Student: How does the starting design, an 80-residue minibinder, sit on biogenesis of lysosome-related organelles complex 1 subunit 7 from Candida/Metschnikowiaceae?

Target, possibly one domain of the protein: MSESDGDFHPIELAAHLLLLGPLDSLNENFLQLHRLQHVLLTRLKMISERLDKIESGYGEGIAGNDVAAAQQQIKAVKNKLQEAQKRLLVVEKRVGSLER

Starting design: SEENIKELMKITKKLVRLANEALKNLKKIEKIGEELEKAKDKKEKKKLKKKLEKRMKEAIEQLEDIEEVIEALEEAVKAL

Here is the predicted structure of the unmutated complex.
Amino acid sequence: MSESDGDFHPIELAAHLLLLGPLDSLNENFLQLHRLQHVLLTRLKMISERLDKIESGYGEGIAGNDVAAAQQQIKAVKNKLQEAQKRLLVVEKRVGSLER
Amino acid sequence: SEENIKELMKITKKLVRLANEALKNLKKIEKIGEELEKAKDKKEKKKLKKKLEKRMKEAIEQLEDIEEVIEALEEAVKAL
């Protein structure tokens, strides 16, 4: 895999070029926002799964376990980013319909 | 350790704050999208597109800041 050159998979490269060819900077911003949101949600999912295991290791900690509180905050962040993603999709559809 | 747990809680609190700010900005971006859809004048559409572009660049910066905090969170979780 030639990751070191920053190359895309051939299909991804073809799709990327099609989006960038006649497109303006708004479409570049949409792509970057979607990529960042996907990365952030994936990393938060992995962190949440690891914290689930750590929380189990602490066992029946007394009520108000700080690890459990942190896990709830991370879930709240995931929900907010997912809501932001949904709103971004709405905007993208509206902008796309205007340019056609 | 308790120190590591306190650091974890500090980082998650910051992350919640940044996520709230990013969501607030995305709500504004959605509103600009509504205005753009309703706009009929070409000059108004151009102004709204520029406003939207500026807000989206700010959102990108907000998400990049969130990514840095998530990196710190990953390290804090490793320390537990």
């Amino acid at each position: 895999m030639s990751e070191s050159d920053g190359d895309f998979h051939p299909i991804e490269l073809a799709a990327h070029l099609l989006l960038l060819g006649p497109l303006d900077s708004l479409n570049e911003n949409f792509l970057q926002l979607h990529r960042l949101q996907h990365v952030l949600l994936t990393r938060l999912k992995m962190i949440s799964e690891r914290l689930d295991k750590i929380e189990s290791g602490y066992g029946e900690g007394i009520a108000g376990n700080d690890v459990a509180a942190a896990q709830q905050q991370i879930k709240a962040v995931k929900n907010k980013l997912q809501e932001a993603q949904k709103r971004l999709l709405v905007v993208e559809k509206r902008v796309g319909s205007l340019e056609r | 350790s308790e120190e590591n747990i306190k650091e974890l809680m500090k980082i998650t609190k910051k992350l919640v704050r940044l996520a709230n700010e990013a969501l607030k900005n995305l709500k504004k971006i959605e509103k600009i999208g509504e205005e753009l859809e309703k706009a009929k004048d070409k000059k108004e559409k151009k102004k709204l597109k520029k406003k939207l572009e500026k807000r989206m660049k700010e959102a990108i910066e907000q998400l990049e800041d969130i990514e840095e905090v998530i990196e710190a969170l990953e390290e804090a979780v490793k320390a537990l």

Tutor: Every structure and binding effect here is computed, not measured. The binder lays two helices along the helical target. Helix 1 runs from target Y58 and D66 to L98, while helix 2 mainly follows target S25 to L51. Nonpolar side chains form the core, and binder glutamates pair with target R43, R87 and R94.

Student: Should N20K with E34K be considered a gain-of-binding variant?

Tutor: No, predicted binding is about level, so the starting design stays. On helix 1, position 20 loses its hydrogen bond to target K80, and position 34 trades a salt bridge with target R94 for a like-charge encounter. Both look unfavorable, so the contacts don't explain the tolerance.

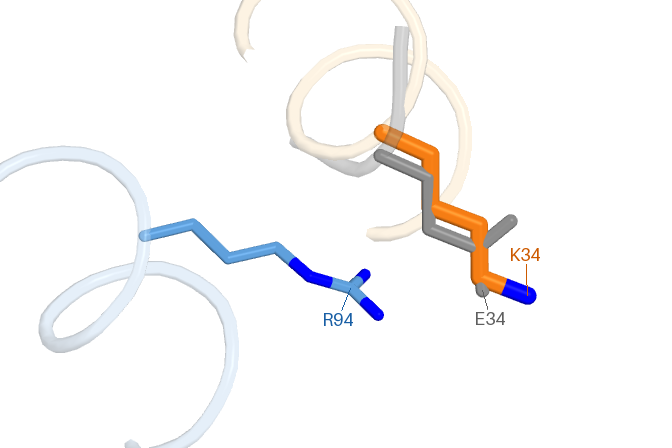
E34K beside target R94, with the old side chain gray, the new one orange and the target blue. Only one of the repeated predictions is pictured each time, with dashes for its possible hydrogen bonds; the text follows the consensus of the predictions, so the two can differ.

Student: After A59I and I66F, does binding go down?

Tutor: Yes, it goes down in the prediction. On helix 2, I59 presses against target L33, which alanine only grazed, and F66 reaches beyond target L40 to V77 and L81. Helix 1 loses contacts, so the combined bulk may wedge it away.

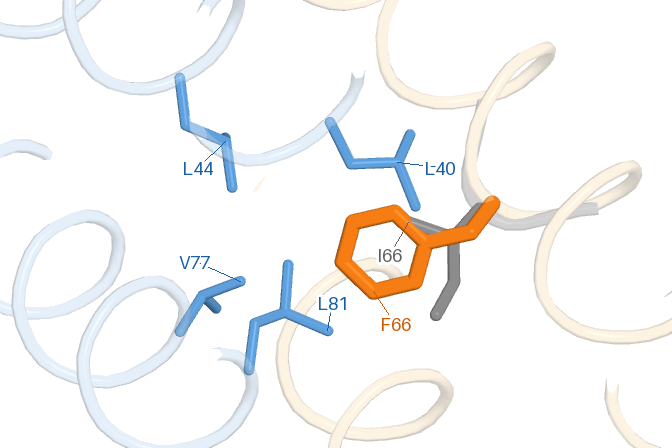
I66F among target L40, L44, V77 and L81.

Student: So if I introduce K78E, does binding go down?

Tutor: No, predicted binding goes up, making this the best design so far. Near the end of helix 2, lysine hardly meets target R50, whereas glutamate forms a salt bridge with it. Matching the charge probably outweighs binder V77 losing touch with that arginine.

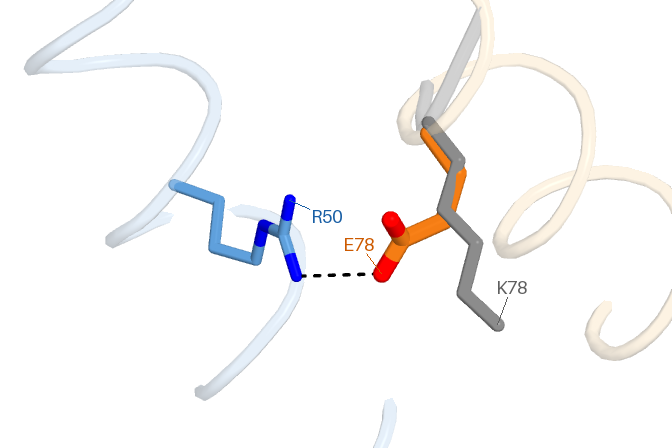
K78E beside target R50.

Student: Does A19V count as a gain?

Tutor: No, it is predicted to be neutral and is left out. This helix 1 position keeps target V77 and exchanges K80 for L81. Its binder neighbors lose contacts, perhaps cancelling any benefit from the larger side chain.

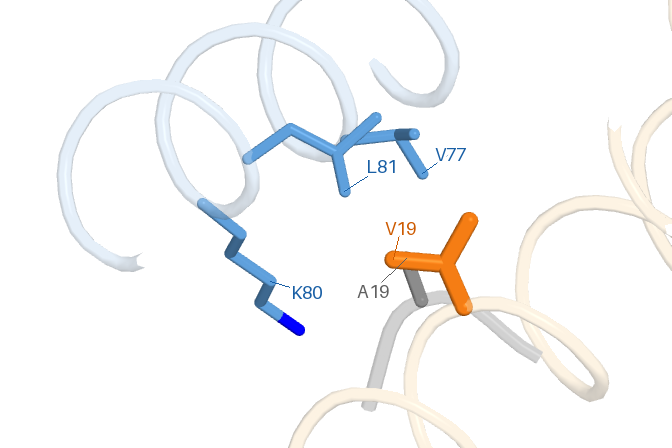
A19V with target V77, K80 and L81.

Student: After I5V and L23A, is binding weaker?

Tutor: No, it is modelled as stronger, and both edits carry forward. On helix 1, V5 keeps target Y58, A63 and D66 and adds V67. A23 keeps target K80 but gives up E83 and A84. Smaller side chains may let the helix settle, though neither edit can be credited alone.

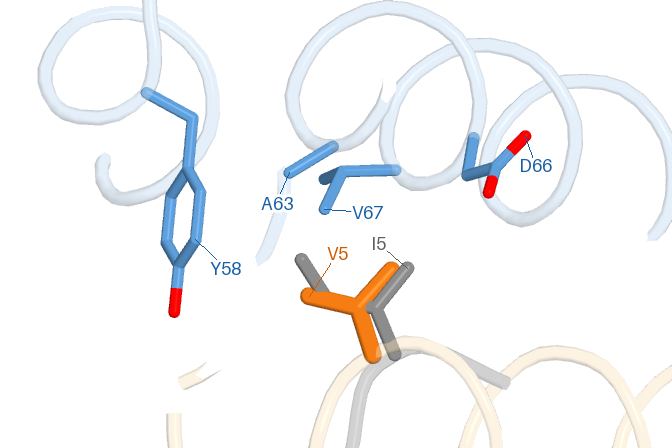
I5V with target Y58, A63, D66 and V67.

Student: If I introduce L36I in the binder, does binding drop?

Tutor: No, predicted binding rises, and the edit is kept. Late in helix 1, leucine rests on target L98, while isoleucine only brushes V95 and L98. That lighter contact doesn't explain the gain.

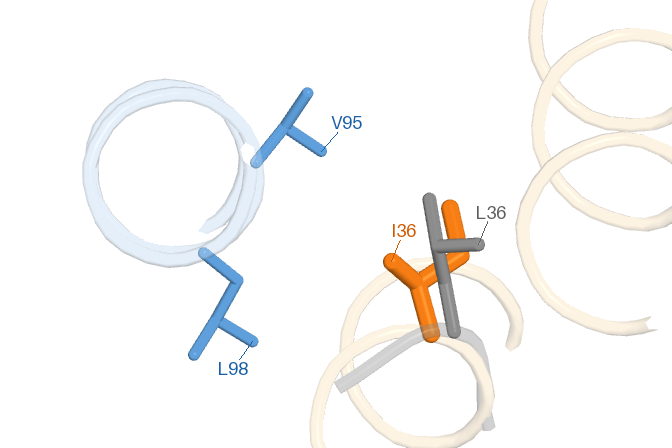
L36I near target V95 and L98.

Student: Is V16F with L73Y a gain-of-binding variant?

Tutor: No, it is predicted to lose binding. Position 16 on helix 1 moves from target Q73 to A76, V77 and K80. Position 73 on helix 2 adds target L51 to I47 and I74. Contacts also rearrange along helix 1, so the aromatic pair may be too bulky to seat comfortably.

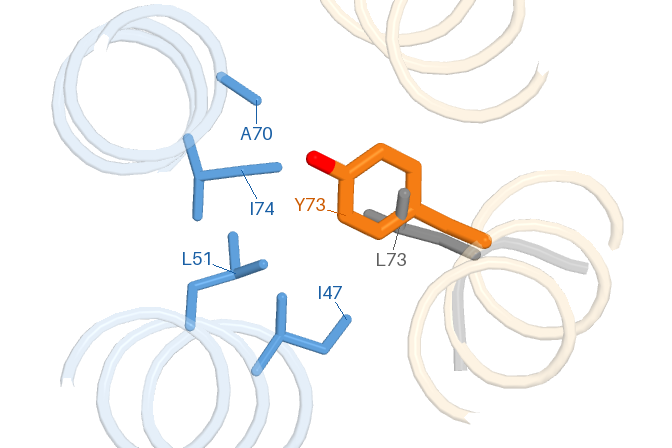
L73Y among target I47, L51, A70 and I74.

Student: After I60V, does binding go down?

Tutor: Yes, computed binding falls. Isoleucine on helix 2 spans target N29, Q32 and L33. Valine, a carbon smaller, misses N29, and binder E64 loses its hydrogen bond to target Q32. The extra reach seems useful here.

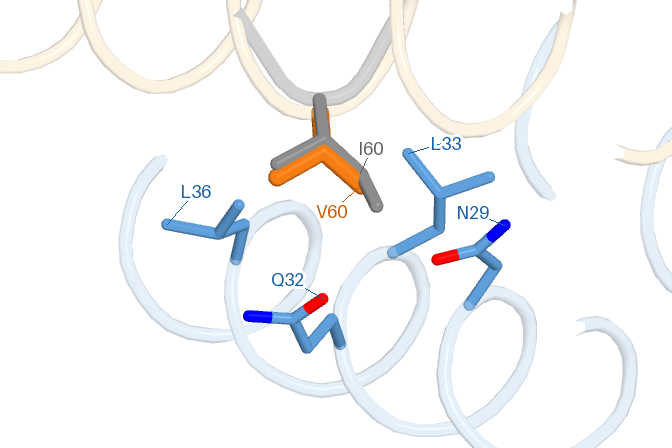
I60V with target N29, Q32, L33 and L36.

Student: So if I introduce K45M, does binding drop?

Tutor: Yes, it drops sharply in the prediction. Early in helix 2, methionine lies against target L98, which lysine scarcely reaches. Added nonpolar contact would ordinarily help, so the contacts leave this loss unexplained.

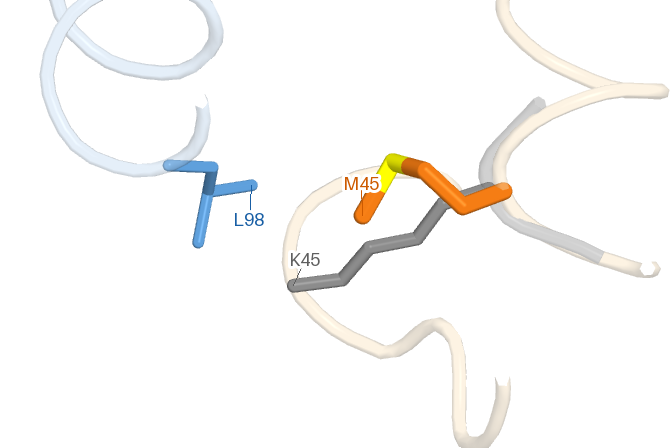
K45M beside target L98.

Student: Should M9N with E34K be considered a gain?

Tutor: No, the predicted loss is large. On helix 1, methionine covers target D66 and A70, while the shorter, polar asparagine only skims them. K34 again puts a positive charge by target R94 in place of a salt bridge, and binder E64 loses its bond to target Q32. The earlier neutral pair containing E34K casts suspicion on M9N, but this trial doesn't isolate it.

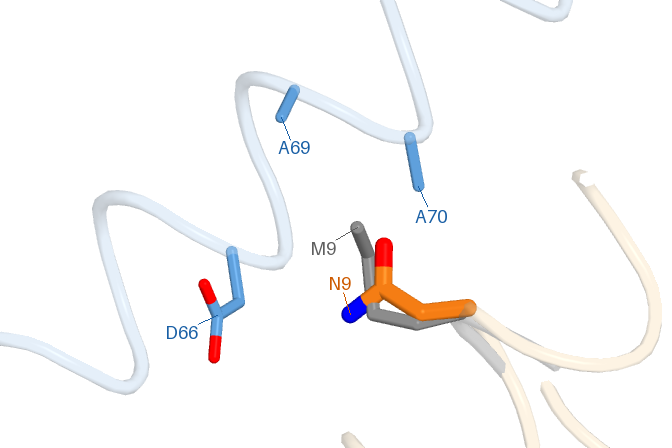
M9N with target D66, A69 and A70.

Student: After G33E, is binding lower?

Tutor: No, it is expected to stay about level, so glycine remains. Glycine on helix 1 hardly engages target V91 and R94, whereas glutamate contacts both and forms a salt bridge with R94. Binder K27 and I29 lose their contacts, possibly offsetting this.

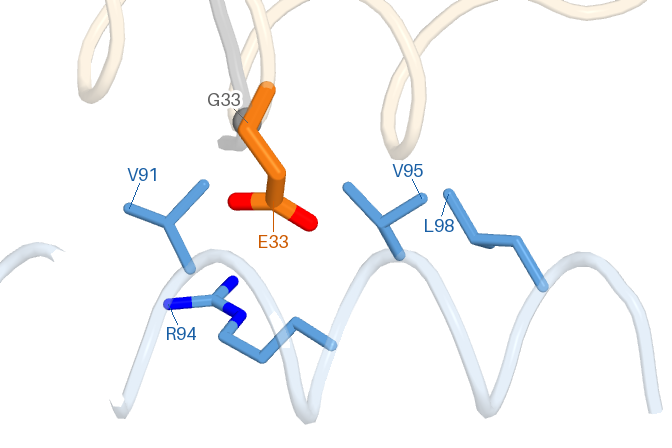
G33E with target V91, R94, V95 and L98.

Student: If I introduce L63N and I70V, does binding go down?

Tutor: No, predicted binding goes up, and both join the best design so far. These helix 2 positions keep their target partners: L33, L36 and L40 for N63, and L40, R43 and L44 for V70. Binder L26 now reaches target R87 and L88, and binder M56 also meets L88. Together, the smaller residues may allow a closer fit elsewhere.

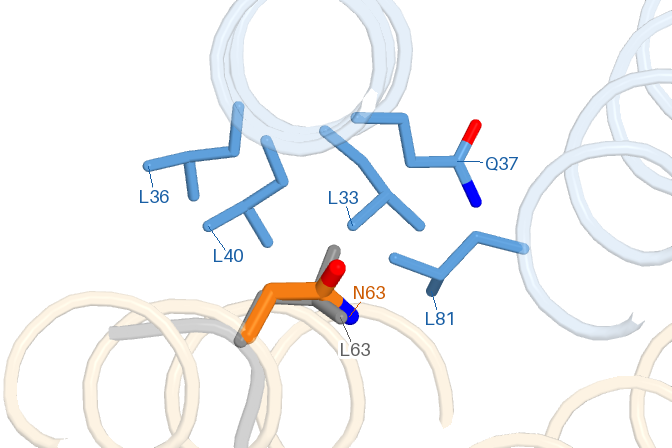
L63N among target L33, L36, Q37, L40 and L81.

Student: Is binder L26A a gain-of-binding edit?

Tutor: No, it is neutral in the model and isn't kept. Alanine on helix 1 retains target A84 but cannot reach R87 or L88, suggesting that those leucine contacts are dispensable.

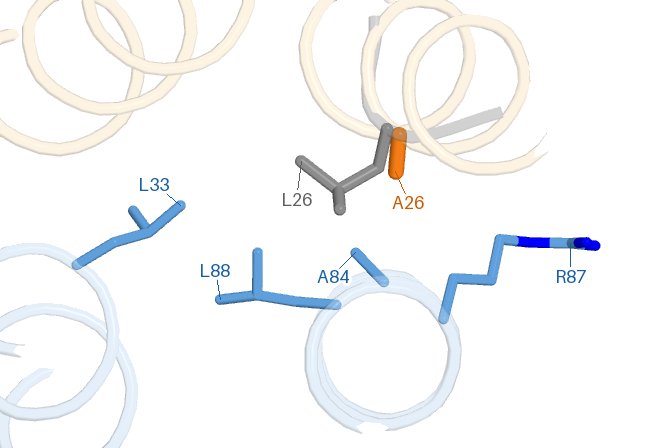
L26A with target L33, A84, R87 and L88.

Student: After binder edits L73Q and V77L, does binding fall?

Tutor: No, predicted binding stays about level, and neither is adopted. Late in helix 2, polar Q73 keeps target I47 but loses I74. L77 adds target I47 to R50 and L51 and makes a backbone hydrogen bond with R50. The gains and losses may balance.

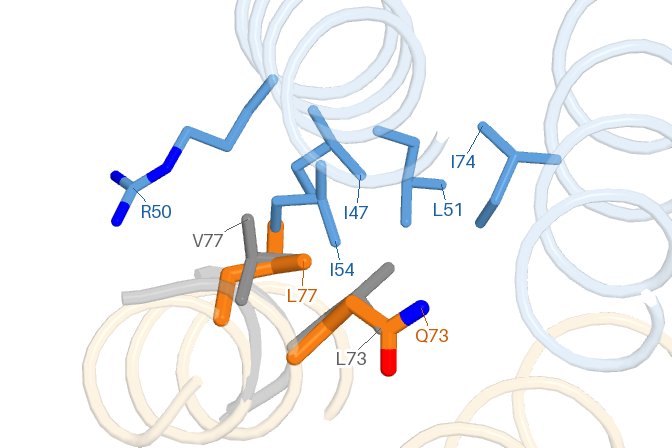
V77L and L73Q with target I47, R50, L51, I54 and I74.

Student: So if I put L26H and M56Q into the binder, does binding drop?

Tutor: No, it holds steady in the prediction, so the best design so far stands. H26 on helix 1 loses target R87 but hydrogen-bonds to Q37. Q56 on helix 2 loses target F30 and L88 but hydrogen-bonds to target N29 and the backbone of target L26. Polar bonds may compensate for lost packing.

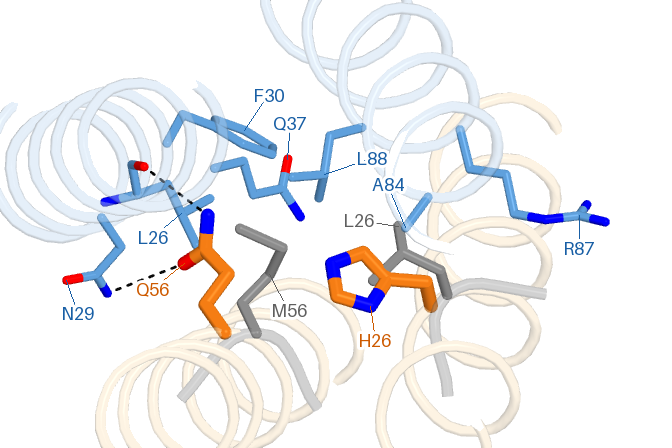
M56Q and L26H with target L26, N29, F30, Q37, A84, R87 and L88.

Student: Should I60V with N63S be considered a gain?

Tutor: No, predicted binding is far worse, and the binder shifts position. Both helix 2 residues leave the patch around target L33: V60 meets target V77, and S63 meets target V77 and K80. Shrinking both may leave too little to hold the original placement, consistent with the loss from I60V alone.

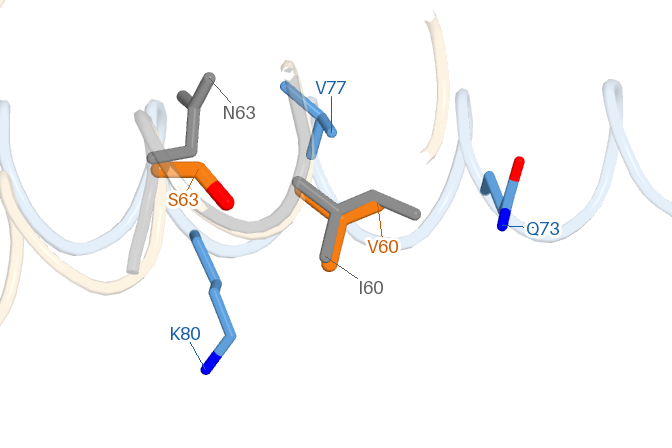
N63S and I60V with target Q73, V77 and K80, the old binder overlaid on the new pose.

Student: After K27D, does binding go down?

Tutor: No, computed binding stays about the same, and lysine remains. Aspartate on helix 1 turns a like-charge encounter with target R87 into a salt bridge. However, binder L26 and L52 lose target L88 and V91 respectively, which may cancel the benefit.

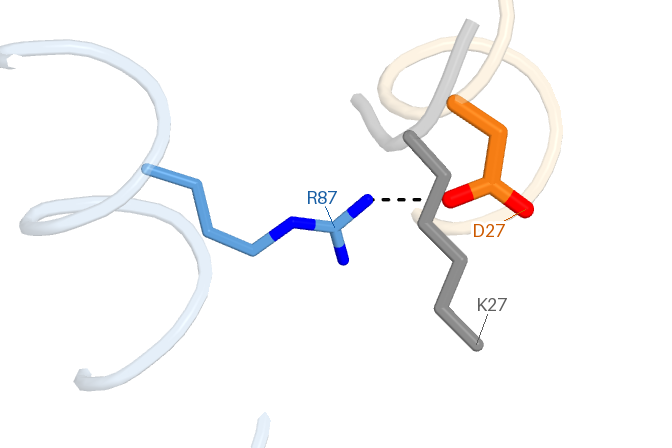
K27D beside target R87.

Student: If I introduce E34K and E53K, does binding drop?

Tutor: No, it is predicted to hold steady, and neither is kept. K34 on helix 1 still touches target R94 without the salt bridge, and K53 on helix 2 touches target S25 without glutamate's hydrogen bond. Those bonds appear dispensable, perhaps partly because binder E37 also pairs with R94.

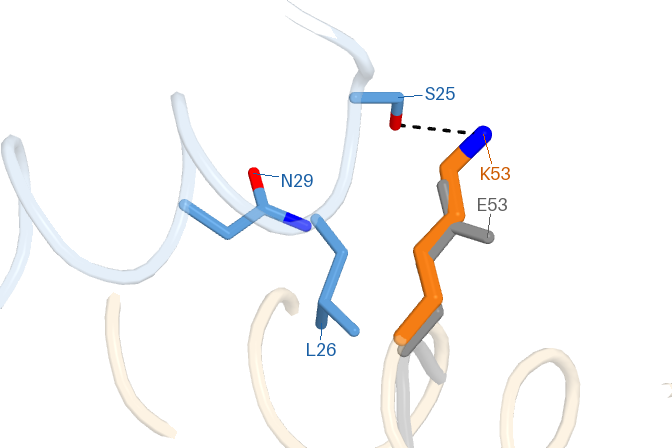
E53K with target S25, L26 and N29.

Student: Which design comes out best overall?

Tutor: The one carrying I5V, L23A, L36I, L63N, I70V and K78E. It is predicted to bind far better than the start, with a confidently modelled interface.

Final design: SEENVKELMKITKKLVRLANEAAKNLKKIEKIGEEIEKAKDKKEKKKLKKKLEKRMKEAIEQNEDIEEVVEALEEAVEAL

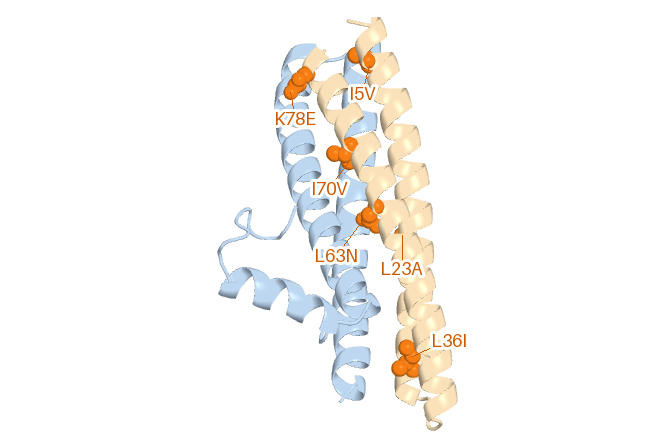
The final complex, with the target pale blue, the binder pale orange and side chains that differ from the start as orange spheres.

Student: What does this target want from a binder?

Tutor: The predictions favor a largely nonpolar face of modest bulk. On helix 1, V5, L8, M9, T12, L15 and V16 cover the target from Y58 to V77. On helix 2, I60 reaches target N29 and L33, while I66 and V70 meet L40. Smaller residues are favored in the pairs V5 with A23 and N63 with V70, and isoleucine is preferred to leucine at binder position 36.

Around that core, binder E30, E37, E67 and E74 pair with target arginines. E78 is favored too, although its bridge to target R50 is not evident in the final model. Extra salt bridges from binder positions 27 and 33 bring no predicted gain.

The predictions argue against shortening I60, especially alongside N63S, and against K45M, M9N with E34K, and the bulky pairs A59I with I66F and V16F with L73Y. A side chain that touches more of the target can cost contacts elsewhere, so judge each edit by how both helices sit.